Biochemist: The target is a bacterial hydroperoxide reductase: MSLTVFRGTAKLMEGMAVECQSGDHRFVLDEPKELGGSDTGMNPIAATLCALGACQAIVASCYAKAKGIELEEYWVEVEGDLDVRGFQGDKTVKPGIQAIRCKSHVKAKNSRAEIEEFVKFVEETCPVGDTIKNSASISSEIVIEG

The starting binder is an antibody Fv, numbered sequentially along each chain: VH: QVQLVQSGAEVKKPGSSVKVSCKASGYTSDYYYIHWVRQAPGQGLEWIGYIVPSSGYTEYNQKFKDKATITADESTNTAYMELSSLRSEDTAVYYCARGVLPLVYWGQGTLVTVSS VL: DIQMTQSPSTLSASVGDRVTITCSASSSVNFLHWYQQKPGKAPKLLIYTITRLESGVPARFSGSGSGTEFTLTISSLQPDDFATYYCHQSTGGRHTFGQGTKVEVK

Backbone model:
Amino acid sequence: MSLTVFRGTAKLMEGMAVECQSGDHRFVLDEPKELGGSDTGMNPIAATLCALGACQAIVASCYAKAKGIELEEYWVEVEGDLDVRGFQGDKTVKPGIQAIRCKSHVKAKNSRAEIEEFVKFVEETCPVGDTIKNSASISSEIVIEG
Amino acid sequence: QVQLVQSGAEVKKPGSSVKVSCKASGYTSDYYYIHWVRQAPGQGLEWIGYIVPSSGYTEYNQKFKDKATITADESTNTAYMELSSLRSEDTAVYYCARGVLPLVYWGQGTLVTVSS
Amino acid sequence: DIQMTQSPSTLSASVGDRVTITCSASSSVNFLHWYQQKPGKAPKLLIYTITRLESGVPARFSGSGSGTEFTLTISSLQPDDFATYYCHQSTGGRHTFGQGTKVEVK
Repeated sequence: MSLTVFRGTAKLMEGMAVECQSGDHRFVLDEPKELGGSDTGMNPIAATLCALGACQAIVASCYAKAKGIELEEYWVEVEGDLDVRGFQGDKTVKPGIQAIRCKSHVKAKNSRAEIEEFVKFVEETCPVGDTIKNSASISSEIVIEG
Repeated sequence: QVQLVQSGAEVKKPGSSVKVSCKASGYTSDYYYIHWVRQAPGQGLEWIGYIVPSSGYTEYNQKFKDKATITADESTNTAYMELSSLRSEDTAVYYCARGVLPLVYWGQGTLVTVSS
Repeated sequence: DIQMTQSPSTLSASVGDRVTITCSASSSVNFLHWYQQKPGKAPKLLIYTITRLESGVPARFSGSGSGTEFTLTISSLQPDDFATYYCHQSTGGRHTFGQGTKVEVK
């Protein structure tokens, strides 16, 4: 239909550090020393959880007025359960996050019921949240650099 | 900087139990396990097992499955290993170590001596 | 579980010597590490993930290998390097140490 293409690049640097870029914005992902990295940035699992929380906070910012919410503060704690043995080579262990929990912290001049309904709306509308719950297809192409 | 400080040396009689503690400080990451490693006098290193403090999940070397019980208290950043039914063969230095792939940070070791 | 066998068990060497320690695995290993231990002290991580030097480790230490065969090399042995060395694999969340290699004064 009317699809917009969102783009990012991720380039391995020294060690495990990866420079991520979208347009003019850059950040580094890495691993802690315990996972063999240099601890120069958060790891990709943490970045995924942060992206989910950020998406929810952005949706809340976009829709608060339209939903009659006098929003003063919105932030999200996000946790994910992952068994690193899948990454470590145990082929019987799923390598991805198995469960995700969100705790939304809201300060607003509304009733508890209005705030709860708003949070439900935010979670249902979140593009990152929907992508995680209903997984998108992933295809790949290999370009060998000479 | 990350530090692991273990409880002091223990002298125990056969048949008793001992609980060794490992308190961690200087955390910079949530992605870690606490391992226990044994070294009998004049011998090499033997992996006992680990705990994931955030979940309580444990894995053990089969050799130690009926000997060691690993626990943790995330609120105090402390891991514990209890050795049961002690025998003279359990005399060793017991280390805690923090890591997932490599064991990056090590405690100073706790000597457990089992003698009558 | 993957068994790790180090060779040699004991090595006599002089300051300035090139020292090579090998570690053989019973099956393919994805993550292999090297530790140094001096008497009465905890092991100290030297090399992780086969080739990477831990912070503060002198450049005379190096690691190499793949699959089932791995090597720790000390290019020019120093007095501080007389110690016992262990390899360690952590593939699949299961952990195995080699039996150790003692490097002692000739």

Where does it sit?

Structural biologist: Mainly on two target stretches, P32 to G36 and V84 to Q88, with CDR-H3 reaching both. I label binder residues VH or VL; unlabelled residues are the target's. None of these binders has been made or assayed, so structures and outcomes alike are predictions.

Biochemist: The first step combines VH Y31I, VH R98S and VL E54Q. What happens?

Structural biologist: VH Y31 rests against L35, N43 and A46, VH R98 forms a salt bridge with E34, and VL E54 grazes K33. Predicted binding is sharply reduced, and no reliable pose emerges. Losing both an aromatic ring and a charge pair may be responsible.

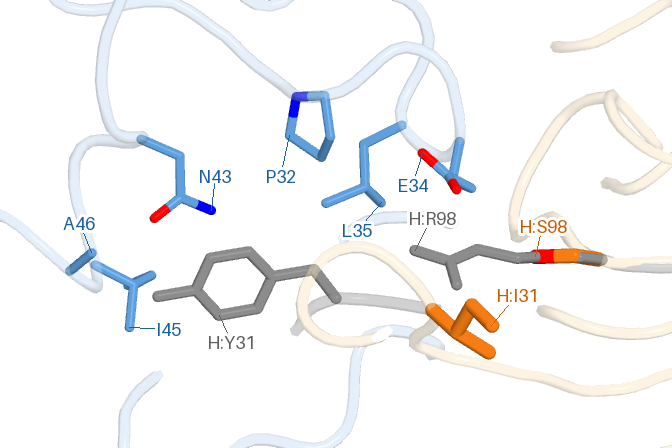
VH Y31I and R98S overlaid on the earlier pose near E34, L35 and N43, with old side chains gray, new ones orange and target residues blue. Only one of the repeated predictions is pictured each time, with dashes for its possible hydrogen bonds; the discussion ignores those that don't recur across predictions.

Biochemist: What about VH G99R, VH P102Y and VL G93A?

Structural biologist: The original contacts are all light: VH G99 with E34, VH P102 with K33, E34 and G36, and VL G93 with R85 and Q88. The variant badly underperforms in silico and cannot be placed confidently. Larger side chains may crowd the interface or distort the loops.

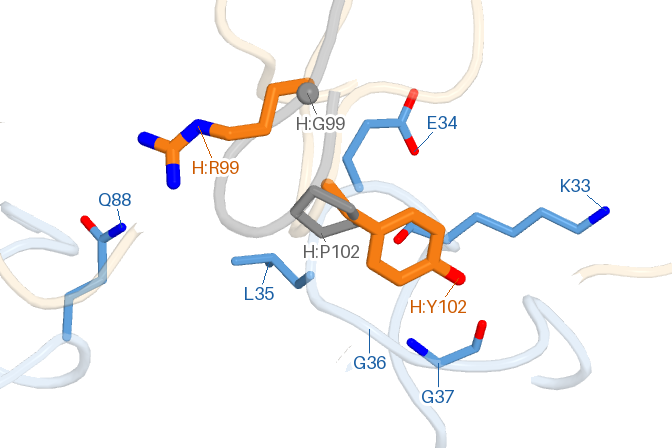
VH P102Y and G99R overlaid on the earlier pose near K33, E34 and G36.

Biochemist: And VH P102Q alone?

Structural biologist: Replacing that lightly engaged CDR-H3 proline is expected to help, and this becomes the baseline. Glutamine hydrogen-bonds to the K33 backbone. Its flexible side chain offers an amide donor that proline lacks, which probably explains the gain.

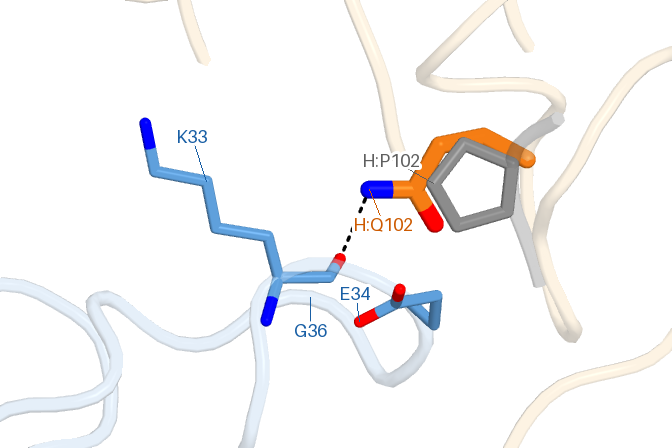
VH P102Q beside K33, E34 and G36.

Biochemist: What does VH P53A do?

Structural biologist: This CDR-H2 proline has no lasting contact with the target. Predicted binding is essentially unchanged, so the baseline stays. Alanine makes no steady contact either.

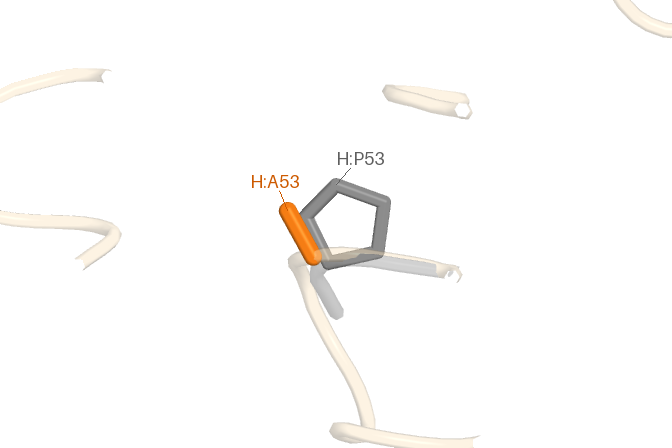
VH P53A, with no target residue close enough to draw.

Biochemist: How about Y31H, V100L and Q102N, all in VH?

Structural biologist: VH Y31 lies against L35 and N43, and VH Q102 bonds to K33. VH V100 pairs backbone to backbone with E34 while nestling among E34, L35 and V84. The predicted effect is strongly negative, leaving no trustworthy pose. These substitutions look mild, but leucine may be too bulky, asparagine too short or histidine too polar.

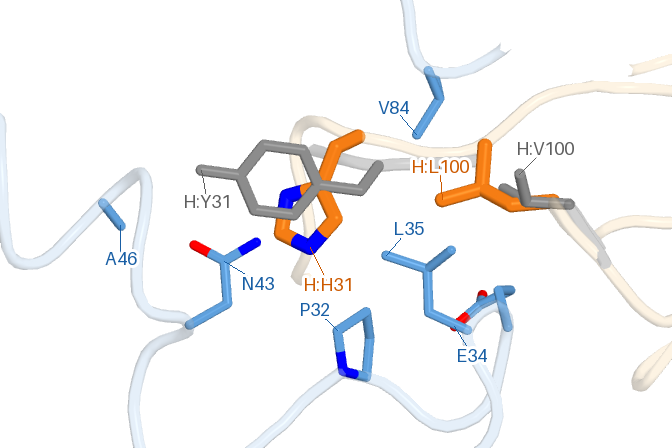
VH V100L and Y31H near E34, L35, N43 and V84.

Biochemist: And VL T51S?

Structural biologist: That CDR-L2 threonine does not engage the target. The variant performs about the same in silico and is not kept. Serine also stays clear, so the lost methyl group seems unimportant.

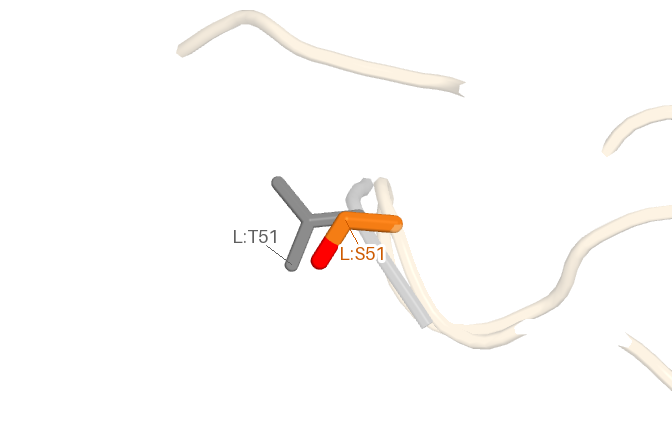
VL T51S, with no target residue within drawing range.

Biochemist: What about VL Y48L, in the framework?

Structural biologist: The tyrosine leans on G36. The predicted effect is neutral, and the baseline holds. Leucine also covers G36, suggesting that a ring is unnecessary here. VL R52 gains a hydrogen bond to the G36 backbone, without evident benefit.

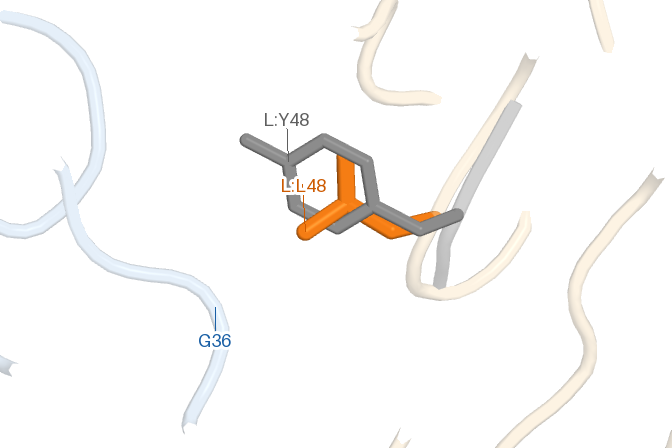
VL Y48L beside G36.

Biochemist: Suppose VL Y48L comes with VH D30Y and VH Y32N?

Structural biologist: VL Y48 meets G36 as before. In CDR-H1, VH D30 has no stable partner, while VH Y32 lies against E34. This combination outperforms the baseline in silico, and all three substitutions carry forward.

The new VH Y30 settles against P32, N43 and A46 and hydrogen-bonds to the N43 backbone. VH N32 lets go of E34, but VH Y31 now touches it and bonds to N43. VL L48 and VL R52 engage G36 as in the previous step. Since VL Y48L alone is neutral, the VH pair probably matters, plausibly because tyrosine brings both a broad ring and a hydrogen bond to this patch.

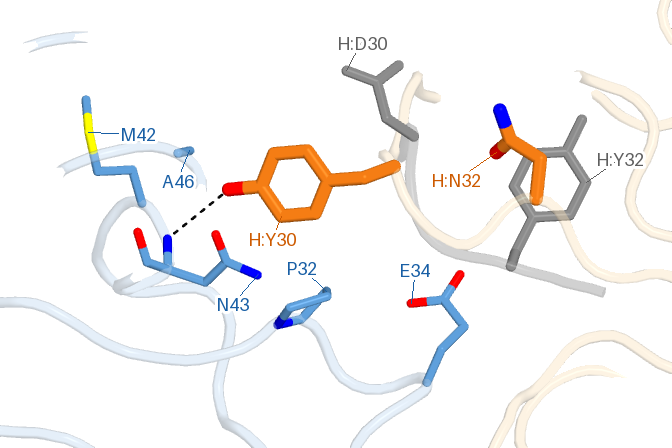
VH D30Y and Y32N near P32, E34, N43 and A46.

Biochemist: What follows from VH Y27D, VH Y30R and VL R52K?

Structural biologist: VH Y27 brushes E34, VH Y30 occupies the patch just described, and VL R52 touches G15 and bonds to G36. The variant is expected to be a weaker binder. VH R30 trades its patch for a salt bridge with D39, VH D27 has no steady partner, and VL K52 keeps only the G36 bond. VH Y31 loses V84, although VL F31 gains contact with F87. The new charge pair apparently cannot repay the lost packing.

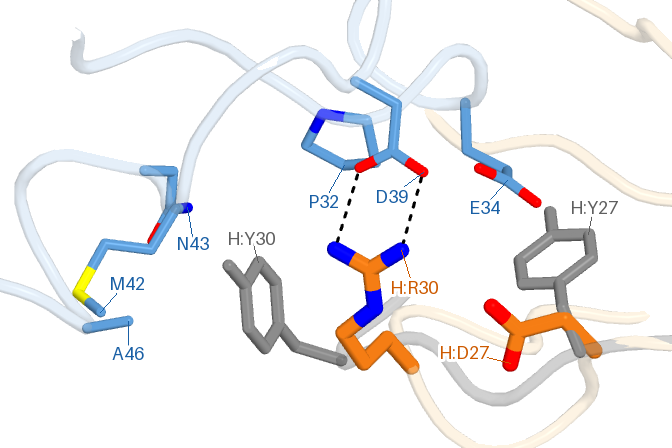
VH Y30R and Y27D near P32, E34, D39 and N43.

Biochemist: And VH P53A together with VH Y57D and VL I50A?

Structural biologist: Of these, only VH Y57 holds the target, lying along R85 and hydrogen-bonding to it. Predicted binding is improved, making this the baseline. None of the new residues makes steady contact, so local contacts do not explain it. Elsewhere, VH E59 regains the R85 salt bridge seen in the starting design, VH V104 meets E34, and VL N30 bonds to the Q88 backbone. The benefit may come indirectly, through loop positioning.

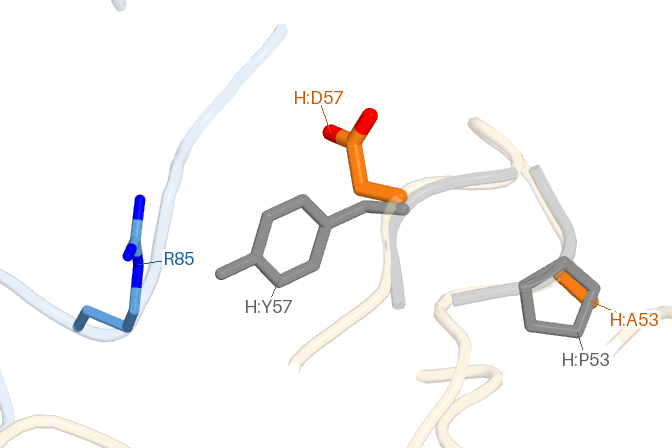
VH Y57D and P53A, shown with R85.

Biochemist: How do VH Y31F, VH V104Q and VL R52N fare?

Structural biologist: VH Y31 now hydrogen-bonds to target E31 and N43 and contacts P32, E34, L35 and V84. VH V104 rests on K33 and E34, and VL R52 spans G15 and G36. These substitutions are expected to hurt. Phenylalanine retains P32, L35 and V84 but lacks the hydroxyl for those bonds. VH Q104 keeps only K33, VL N52 disengages, and VH Y105 loses K33. The missing hydrogen bonds probably contribute, though no substitution is isolated.

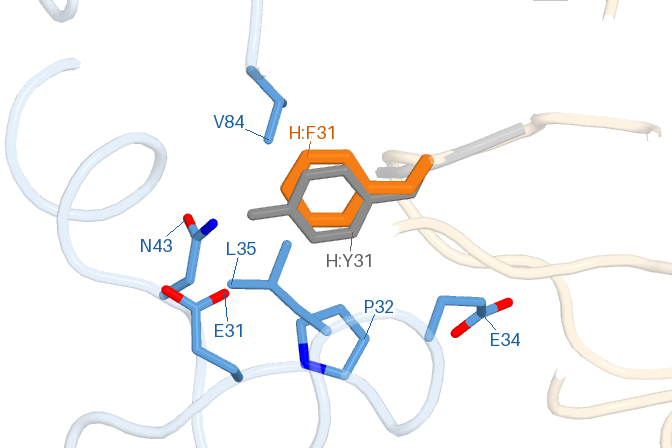
VH Y31F among target E31, P32, L35, N43 and V84.

Biochemist: What about VH Y30K, VH E59Q and VL G93I?

Structural biologist: VH Y30 covers P32, M42, N43 and A46, VH E59 pairs with R85, and VL G93 skims R85 and Q88. The result is expected to be a much weaker binder. Both new VH residues disengage, VH Y31 loses target E31 and E34, and VH V104 loses E34. Fresh contacts form, VL I93 with R85, VH Y33 with V84 and VH R98 with E34, but seemingly cannot replace the ring and salt bridge.

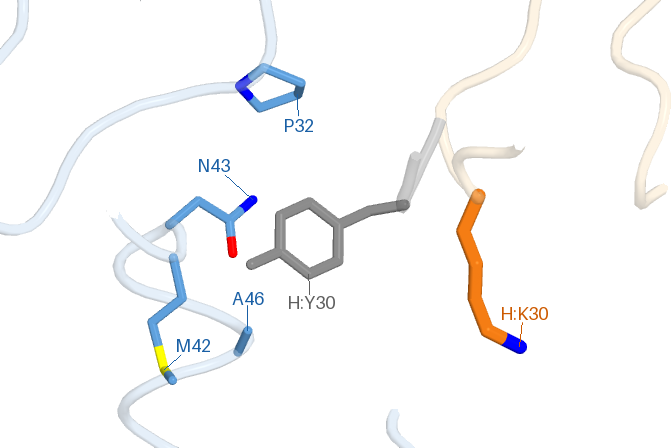
VH Y30K near P32, M42, N43 and A46.

Biochemist: And VH Y27F?

Structural biologist: The tyrosine only just reaches E34. Predicted binding is about the same, so the baseline stands. Phenylalanine grazes E34 too, suggesting that this hydroxyl is dispensable. VH R98 picks up E34, while VH V104 slips off K33 and E34.

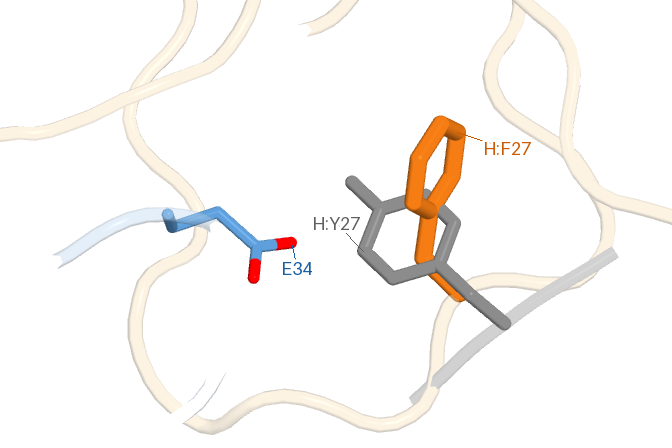
VH Y27F beside E34.

Biochemist: What happens with VH E59W, VH G99N and VL F31N?

Structural biologist: VH E59 supplies the R85 salt bridge, VH G99 lightly meets E34, and VL F31 lies against F87 and Q88. Predicted binding is greatly reduced, with no dependable pose. Lost charge pairing, lost aromatic packing or strain from replacing glycine could each contribute.

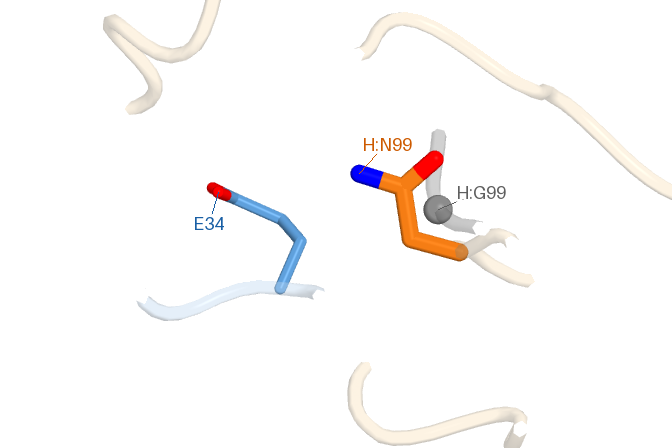
VH G99N beside E34.

Biochemist: Which design comes out best overall?

Structural biologist: The one carrying VH D30Y, Y32N, P53A, Y57D and P102Q, plus VL Y48L and I50A: VH: QVQLVQSGAEVKKPGSSVKVSCKASGYTSYYNYIHWVRQAPGQGLEWIGYIVASSGDTEYNQKFKDKATITADESTNTAYMELSSLRSEDTAVYYCARGVLQLVYWGQGTLVTVSS VL: DIQMTQSPSTLSASVGDRVTITCSASSSVNFLHWYQQKPGKAPKLLILTATRLESGVPARFSGSGSGTEFTLTISSLQPDDFATYYCHQSTGGRHTFGQGTKVEVK

It far outperforms the start in silico, though confidence in its modelled interface is moderate.

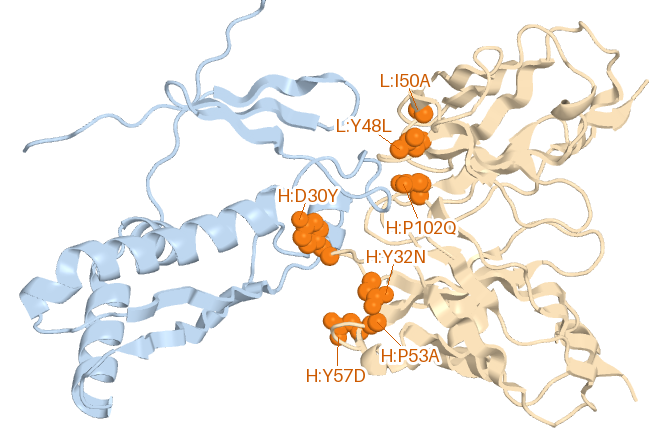
The final complex, with target pale blue, binder pale orange and side chains that differ from the start as orange spheres.

Biochemist: So what does this target want from a binder?

Structural biologist: The predictions favor tyrosines at VH 30 and 31, combining ring packing with hydrogen bonds around P32 and N43, and glutamine at VH 102 to reach the K33 backbone. They favor hydrophobic residues over L35, V84 and F87, supplied by VH V100, VH L101 and VL F31. An acid at VH 59 complements R85, arginine at VL 52 spans G15 and G36, and backbone hydrogen bonds hold E34 and Q88.

They disfavor basic residues at VH 30, replacing VH Y31, removing the charge at VH 59, and enlarging VH G99 or VL G93. Those warnings all come from combined substitutions, so each remains tentative.